# Designing a minibinder against a VOC domain-containing protein

The target is a VOC domain-containing protein: MSRVQLALNVADLEGSVAFYAKLFGTEPAKRRPGYANFAITEPPLKLVLIEGEPGQDTRLDHLGVEVTTTDQVTAATERLREAGLATFEENDTSCCYALQDKVWVHGPGREPWEVYVVKAEADALGKGPAPAEGCCAEDQPTRKW

The starting minibinder has this sequence: VAFRRFFERNMRQIQRLLRQLERAFRRARQQSGSGRRQVQREILNLLRRIQRRLQEIFRFFAQ

A model of the two together, with the target as the first chain:
Amino acid sequence: MSRVQLALNVADLEGSVAFYAKLFGTEPAKRRPGYANFAITEPPLKLVLIEGEPGQDTRLDHLGVEVTTTDQVTAATERLREAGLATFEENDTSCCYALQDKVWVHGPGREPWEVYVVKAEADALGKGPAPAEGCCAEDQPTRKW
Amino acid sequence: VAFRRFFERNMRQIQRLLRQLERAFRRARQQSGSGRRQVQREILNLLRRIQRRLQEIFRFFAQ
């Protein structure tokens, strides 16, 4: 089944992992240098924690939906384009220590939103093109202005 | 156009919930005992609300 994702950028990854492990009563499903995630069943949520700068407040890194097949990513891309949103696709990309196919869109505050499938484990965090850094033609058709 | 407005509205609400979540995290670090457990319940409720908004956006895709 598909699940929604919340990815947070945190100053203290180890402290945040300890906090959320207590909050949810479960250990992280994946833990790697600079990265952890929890598979939460109530509410059904993938919570991702990404290490940021020391001293920062916790902030949004990105949002998303994890799906189970590449066809679902393709279908989501088509629906997003039909709705008039600019999309950016990454296929067979290494991200968050996983091989993924995905599509990105941005919210009105430039919030990255992804629809992705995990295909395999990978050895690196895989900082693929950050939507804010934009290595591809990125439009902001949803800007308030 | 209808989906774009729906998407933007839900994302703005998620932004407001994320700010509330950050404030709750800061309060949790300052609390102990029953006070901390109360803030933890608030955090769980905020996560549920964020999750529902994300699910609404995804469900709109599925149509």
């Amino acid at each position: 089944m598909s699940r929604v994702q919340l990815a947070l950028n945190v100053a203290d990854l180890e402290g945040s992992v300890a906090f959320y492990a207590k909050l949810f009563g479960t250990e992280p499903a994946k833990r790697r240098p600079g990265y952890a995630n929890f598979a939460i069943t109530e509410p059904p949520l993938k919570l991702v924690l990404i290490e940021g700068e020391p001293g920062q407040d916790t902030r949004l890194d990105h949002l998303g939906v994890e799906v189970t097949t590449t066809d679902q990513v393709t279908a989501a891309t088509e629906r997003l384009r039909e709705a008039g949103l600019a999309t950016f696709e990454e296929n067979d990309t290494s991200c968050c220590y996983a091989l993924q196919d995905k599509v990105w869109v941005h919210g009105p505050g430039r919030e990255p939103w992804e629809v992705y499938v995990v295909k395999a484990e990978a050895d690196a965090l895989g900082k693929g093109p950050a939507p804010a850094e934009g290595c591809c033609a990125e439009d902001q058709p949803t800007r308030k202005w | 156009v209808a989906f774009r407005r729906f998407f933007e509205r839900n994302m703005r609400q998620i932004q407001r919930l994320l700010r509330q979540l950050e404030r709750a995290f800061r309060r949790a670090r300052q609390q102990s005992g029953s006070g901390r457990r109360q803030v933890q319940r608030e955090i769980l409720n905020l996560l549920r609300r964020i999750q529902r908004r994300l699910q609404e956006i995804f469900r709109f895709f599925a149509q």

All structures and outcomes here are computed, so each change in binding is a prediction rather than a measurement.

## Side chains along the two binder helices

The first variant makes the change N10Q in the binder's first helix, and predicted binding is unchanged. Neither asparagine nor the longer glutamine keeps a steady contact with the target, so the extra reach apparently finds no partner. The starting sequence remains the best design so far.

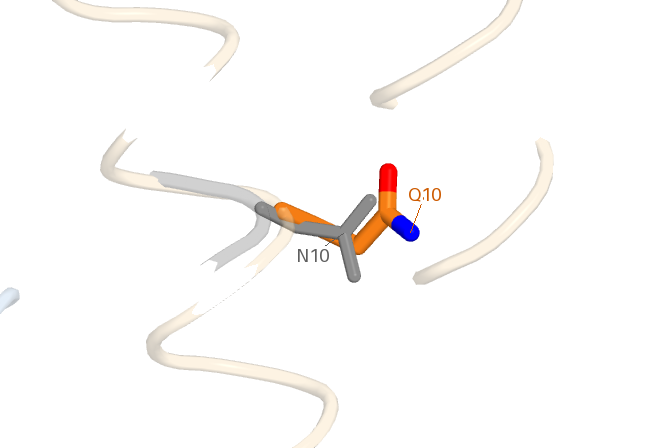
N10Q, with no target residue near enough to draw; close-ups show the old side chain in gray, the new one in orange and target residues in blue. These views use one predicted model apiece and draw its polar contacts as dashes; the text counts only contacts that most of the models share.

F60D, near the end of the second helix, also has a neutral predicted effect. Phenylalanine meets target R79 through a backbone hydrogen bond, whereas aspartate rests against that arginine and forms a salt bridge. Binder F7 meanwhile loses target L85. Charge pairs exposed to water often yield little, which may apply here. The change is not kept.

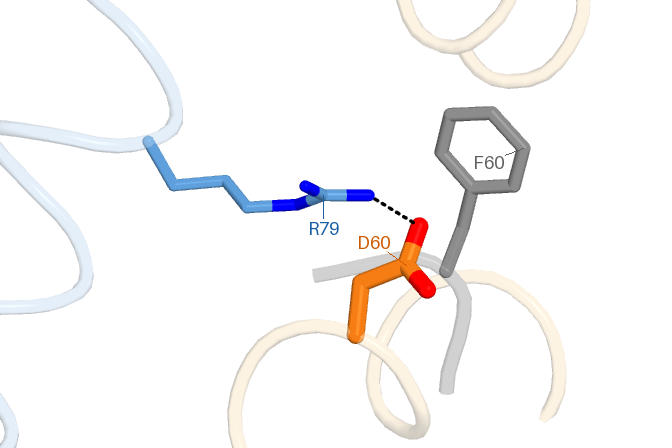
F60D beside target R79.

Combining Q15R in the first helix with I57V in the second leaves predicted binding where it was. A hydrogen bond from position 15 to target E111 becomes a salt bridge, and valine touches target W113 as isoleucine does. Both positions thus keep their partners, and neither change is adopted.

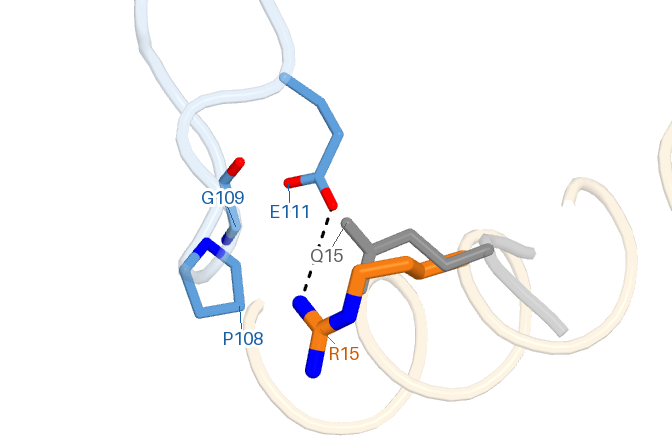
Q15R with target P108, G109 and E111.

R4F with F61L, at opposite ends of the binder chain, is expected neither to help nor to hurt. Position 4 trades a hydrogen bond to the backbone of target G84 for nonpolar contact with target L85. Leucine at 61 retains target L80, exchanges V115 for W113, and adds a backbone hydrogen bond to target R79. These trades may roughly balance, and the pair is dropped.

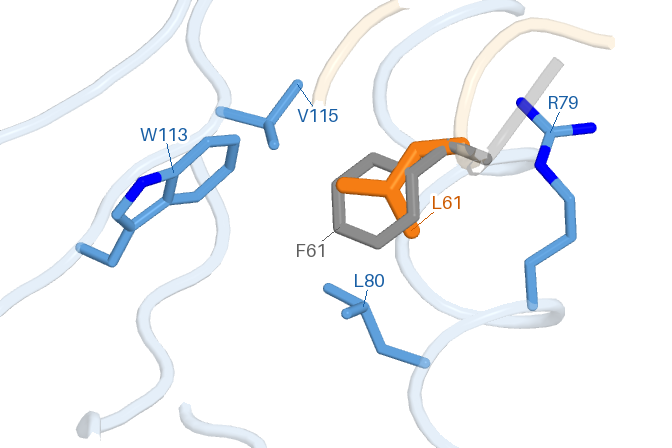
F61L among target R79, L80, W113 and V115.

With F61W, predicted binding is again unchanged. The larger ring keeps target L80 and V115 and also reaches W113. This hydrophobic patch seems to accommodate extra bulk without rewarding it, so phenylalanine stays.

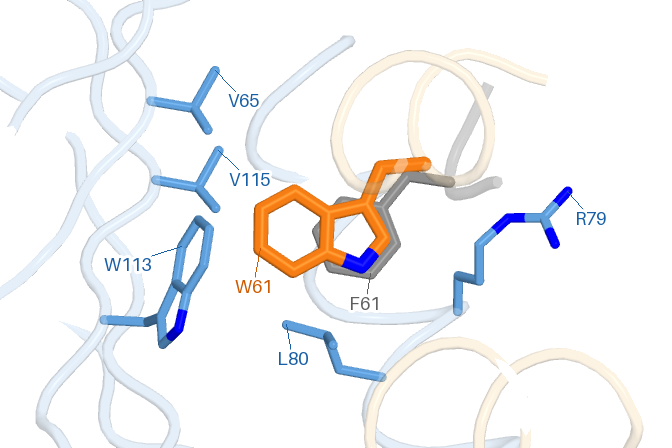
F61W with target V65, R79, L80, W113 and V115.

I43H, in the second helix, makes no appreciable difference to predicted binding. Isoleucine lies against target F19; histidine does too, while also touching target Y20 and hydrogen bonding to it. The cost of stripping water from a polar ring may offset the new bond. The change is set aside.

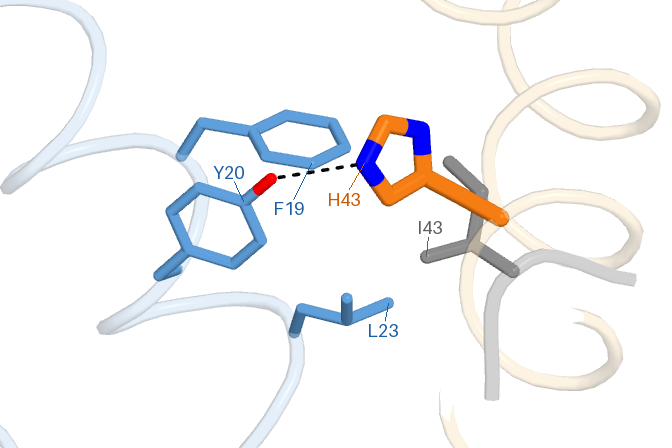
I43H near target F19, Y20 and L23.

A variant with R4L and A28R, both in the first helix, is predicted to bind about as well as the best design so far. Like phenylalanine earlier, leucine at 4 gives up the bond to target G84 and leans on L85. Arginine at 28 lies against target F19, which alanine only grazes. Elsewhere, binder F58 gains target V4 and binder Q40 loses target L23. Neither change is carried forward.

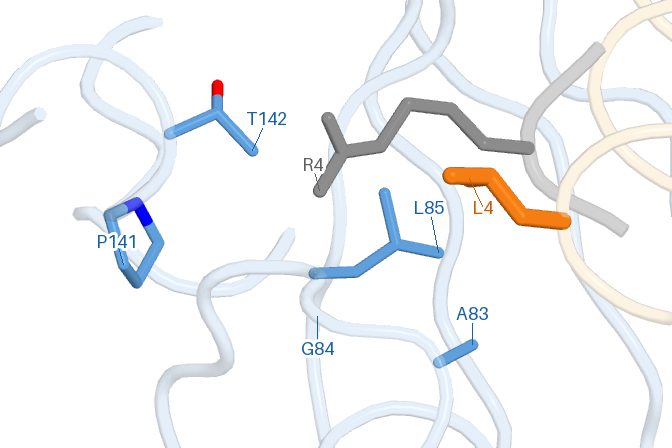
R4L with target A83, G84, L85, P141 and T142.

E8K reverses a charge on the first helix, and the predicted effect is neutral. Both side chains rest on target P108, suggesting that this contact uses their carbon stems more than their charged tips. The starting sequence is still the best design so far.

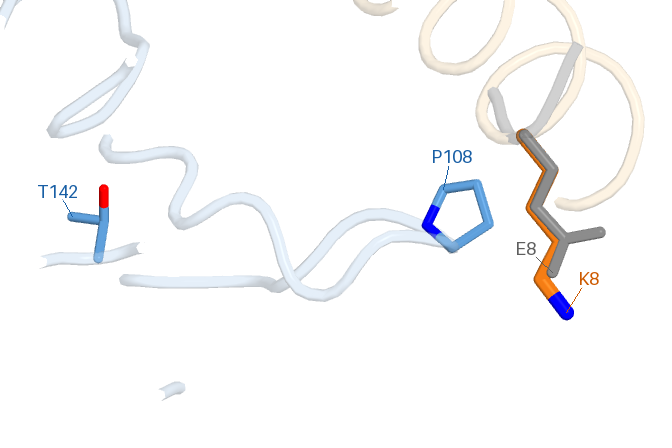
E8K beside target P108 and T142.

## The binder's phenylalanines and nearby positions

F25N, in the first helix, is predicted to improve binding. Phenylalanine sits against target F19, Y20 and T58, while the smaller asparagine makes a hydrogen bond to Y20. Binder Q40 now touches target F19. A plausible reading is that a compact amide suits the tyrosine hydroxyl better than a bulky ring does: an aromatic patch can still offer a polar partner. This variant becomes the best design so far.

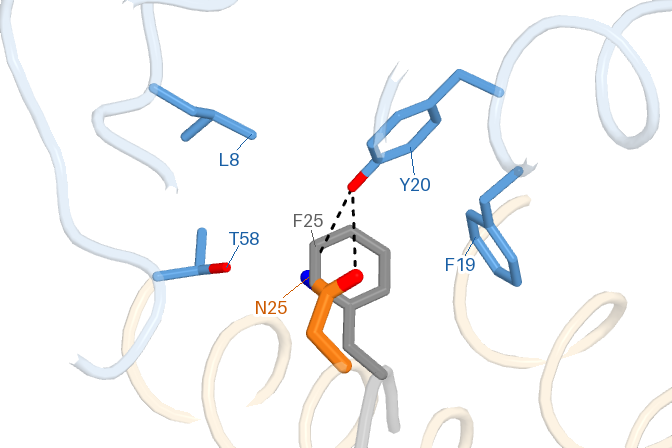
F25N with target L8, F19, Y20 and T58.

On that background, F7Q reduces predicted binding. The ring, near the start of the first helix, lies against target G107 and W113, but glutamine touches only P108. Neighbors suffer too, as binder F3 loses target L80 and binder R4 loses target L85. The phenylalanine probably seats this end of the helix on a nonpolar surface, and it is retained.

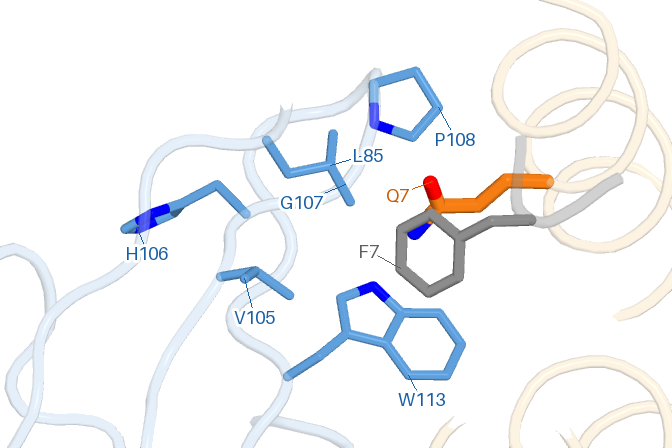
F7Q among target L85, V105, H106, G107, P108 and W113.

Trimming a second-helix side chain with F58A is expected to help. Phenylalanine contacts target S2 and V65, and alanine keeps just V65. The contacts alone do not explain the gain, although the ring may crowd this spot. F58A joins F25N in the best design so far.

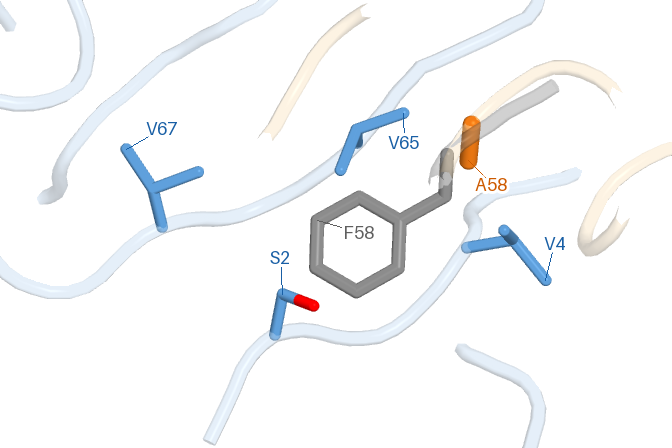
F58A with target S2, V4, V65 and V67.

For E8M together with R29Y, both in the first helix, the predicted effect is negative. Methionine preserves the contact with target P108. Tyrosine, however, gives up arginine's salt bridge to target D57 and finds no lasting partner, and binder N25 loses a contact it has with target T58 in the best design so far. The missing charge pair is the likelier cause, though the two changes are not tested separately. Both are discarded.

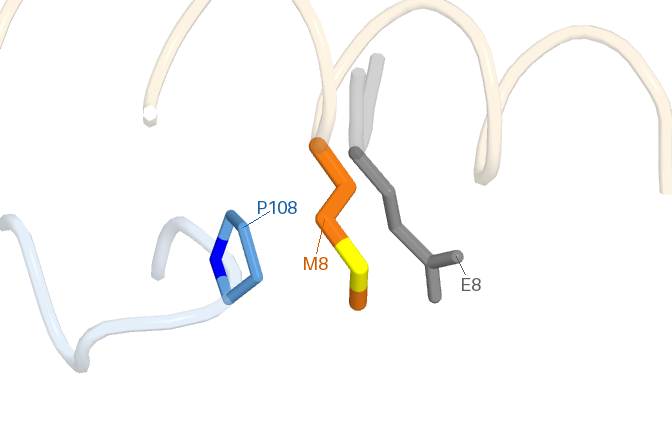
E8M next to target P108.

Predicted binding is improved by F61L with A62L, at the end of the second helix. In the best design so far, binder F61 touches target L80, W113 and V115; leucine instead meets A76 and L80 and makes a backbone hydrogen bond to R79. Alanine at 62 only brushes target S2, V65 and V67, whereas leucine settles against V67. The two leucines may fit this hydrophobic surface better as a pair. F61L was neutral alongside R4F on an earlier background, so neither leucine can be credited alone. Both are carried forward.

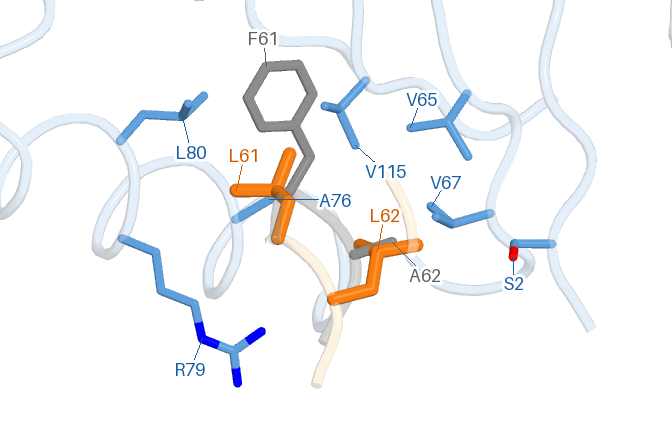
F61L and A62L with target S2, V65, V67, A76, R79, L80 and V115.

## Contacts with the target's loops and adjoining strands

Q51L, in the middle of the second helix, is predicted to impair binding severely. Glutamine fits against target V4, P43, P44 and L45 and hydrogen bonds to the backbone of P44. Leucine keeps V4, P43 and L45, but its side chain cannot make that bond. Binder Q55 gains target V4, while binder F7 loses target H106. The amide probably positions the helix and satisfies a backbone group in otherwise nonpolar surroundings. Glutamine stays.

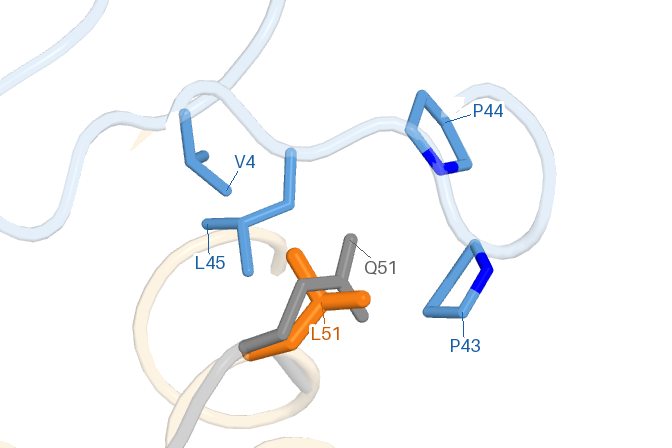
Q51L among target V4, P43, P44 and L45.

The variant combining F7M and L62Y is predicted to bind far more weakly. Binder F7 contacts target L85, H106, G107 and W113, but methionine reaches only P108. Binder F3 also loses target L80, and binder R4 loses both target L85 and its bond to G84. Tyrosine at 62 keeps target V67, adds S2 and hydrogen bonds to Q72. The resemblance to F7Q points to the loss of the ring at 7, although the tyrosine may contribute. Neither change is kept.

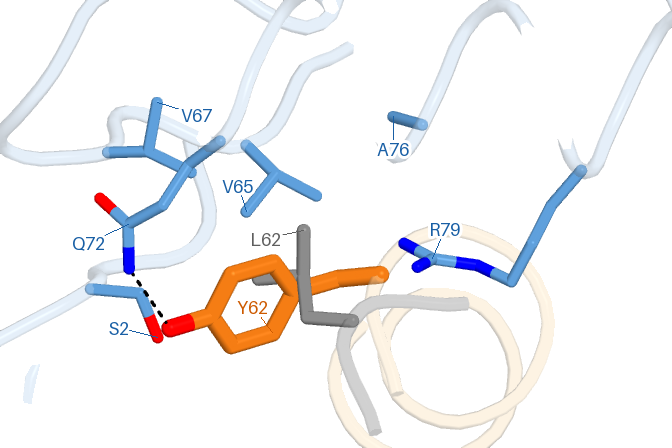
L62Y with target S2, V65, V67, Q72, A76 and R79.

Q15R paired with L18M, in the middle of the first helix, has a positive predicted effect. Glutamine at 15 touches and hydrogen bonds to target E111, whereas arginine here only skims G109 and E111. Methionine at 18 keeps leucine's contact with target L60 and extends to target L8, and binder M11 gains target G107. Since Q15R brought no gain alongside I57V, the longer, flexible methionine is the more plausible source, but no variant isolates it. Both changes enter the best design so far.

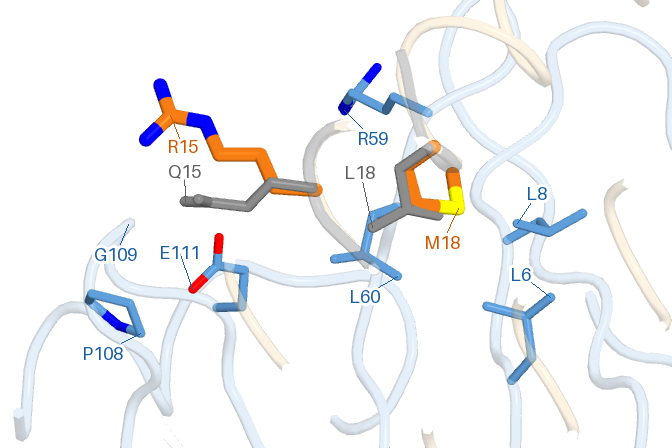
L18M and Q15R with target L6, L8, R59, L60, P108, G109 and E111.

E22R, a turn further along the same helix, leaves predicted binding unchanged. Glutamate rests against target R59 and arginine against target D57, while binder I50 picks up target L6. Either residue thus has an oppositely charged neighbor without forming a salt bridge, which may explain the tie. The change is not adopted.

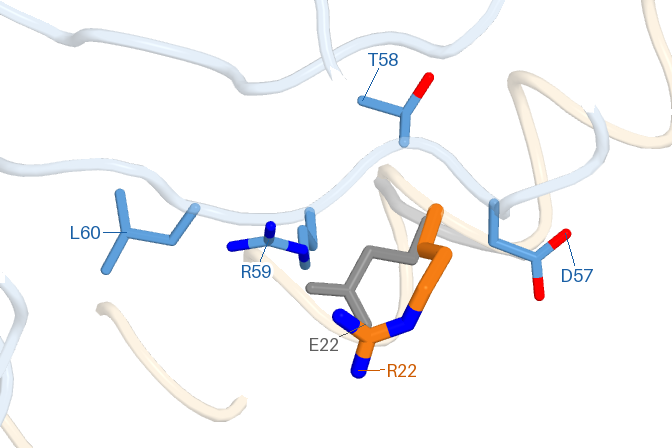
E22R near target D57, T58, R59 and L60.

## The interface as a whole

The best design overall carries Q15R, L18M, F25N, F58A, F61L and A62L: VAFRRFFERNMRQIRRLMRQLERANRRARQQSGSGRRQVQREILNLLRRIQRRLQEIARFLLQ

It is predicted to bind far more tightly than the starting design, and its interface is modelled with confidence.

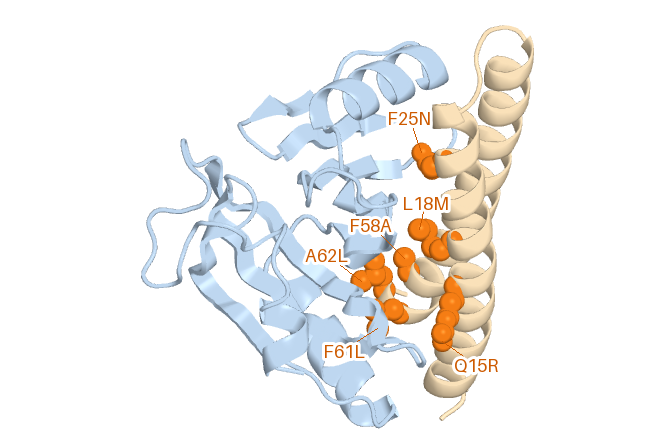
The whole final complex, with the target in pale blue, the binder in pale orange and side chains that differ from the start as orange spheres.

Against this target, the predictions favor phenylalanine at binder position 7, lying on target L85, H106, G107 and W113, and glutamine at 51, bonded to the backbone of target P44. Nonpolar side chains supply much of the remaining contact: binder F3 meets target L80, A83 and L85, binder M11 and L54 meet target L63 and W113, and binder L44 and L47 cover target F24. These positions are never varied, so their roles rest on the modelled structure alone.

The predictions also favor a small polar side chain at 25 facing target Y20, and alanine over phenylalanine at 58. With less certainty, because the changes come in pairs, they favor leucines at 61 and 62, methionine at 18 reaching target L8, and arginine at 29 paired with target D57. Positions 4, 10, 22, 28, 43, 57 and 60 appear tolerant of the changes tried, as does position 8 of a charge reversal.

The changes to avoid are replacing the ring at 7, exchanging the amide at 51 for a purely hydrophobic group, and probably removing the positive charge at 29. Added bulk, a new hydrogen bond or a new salt bridge does not by itself ensure better predicted binding.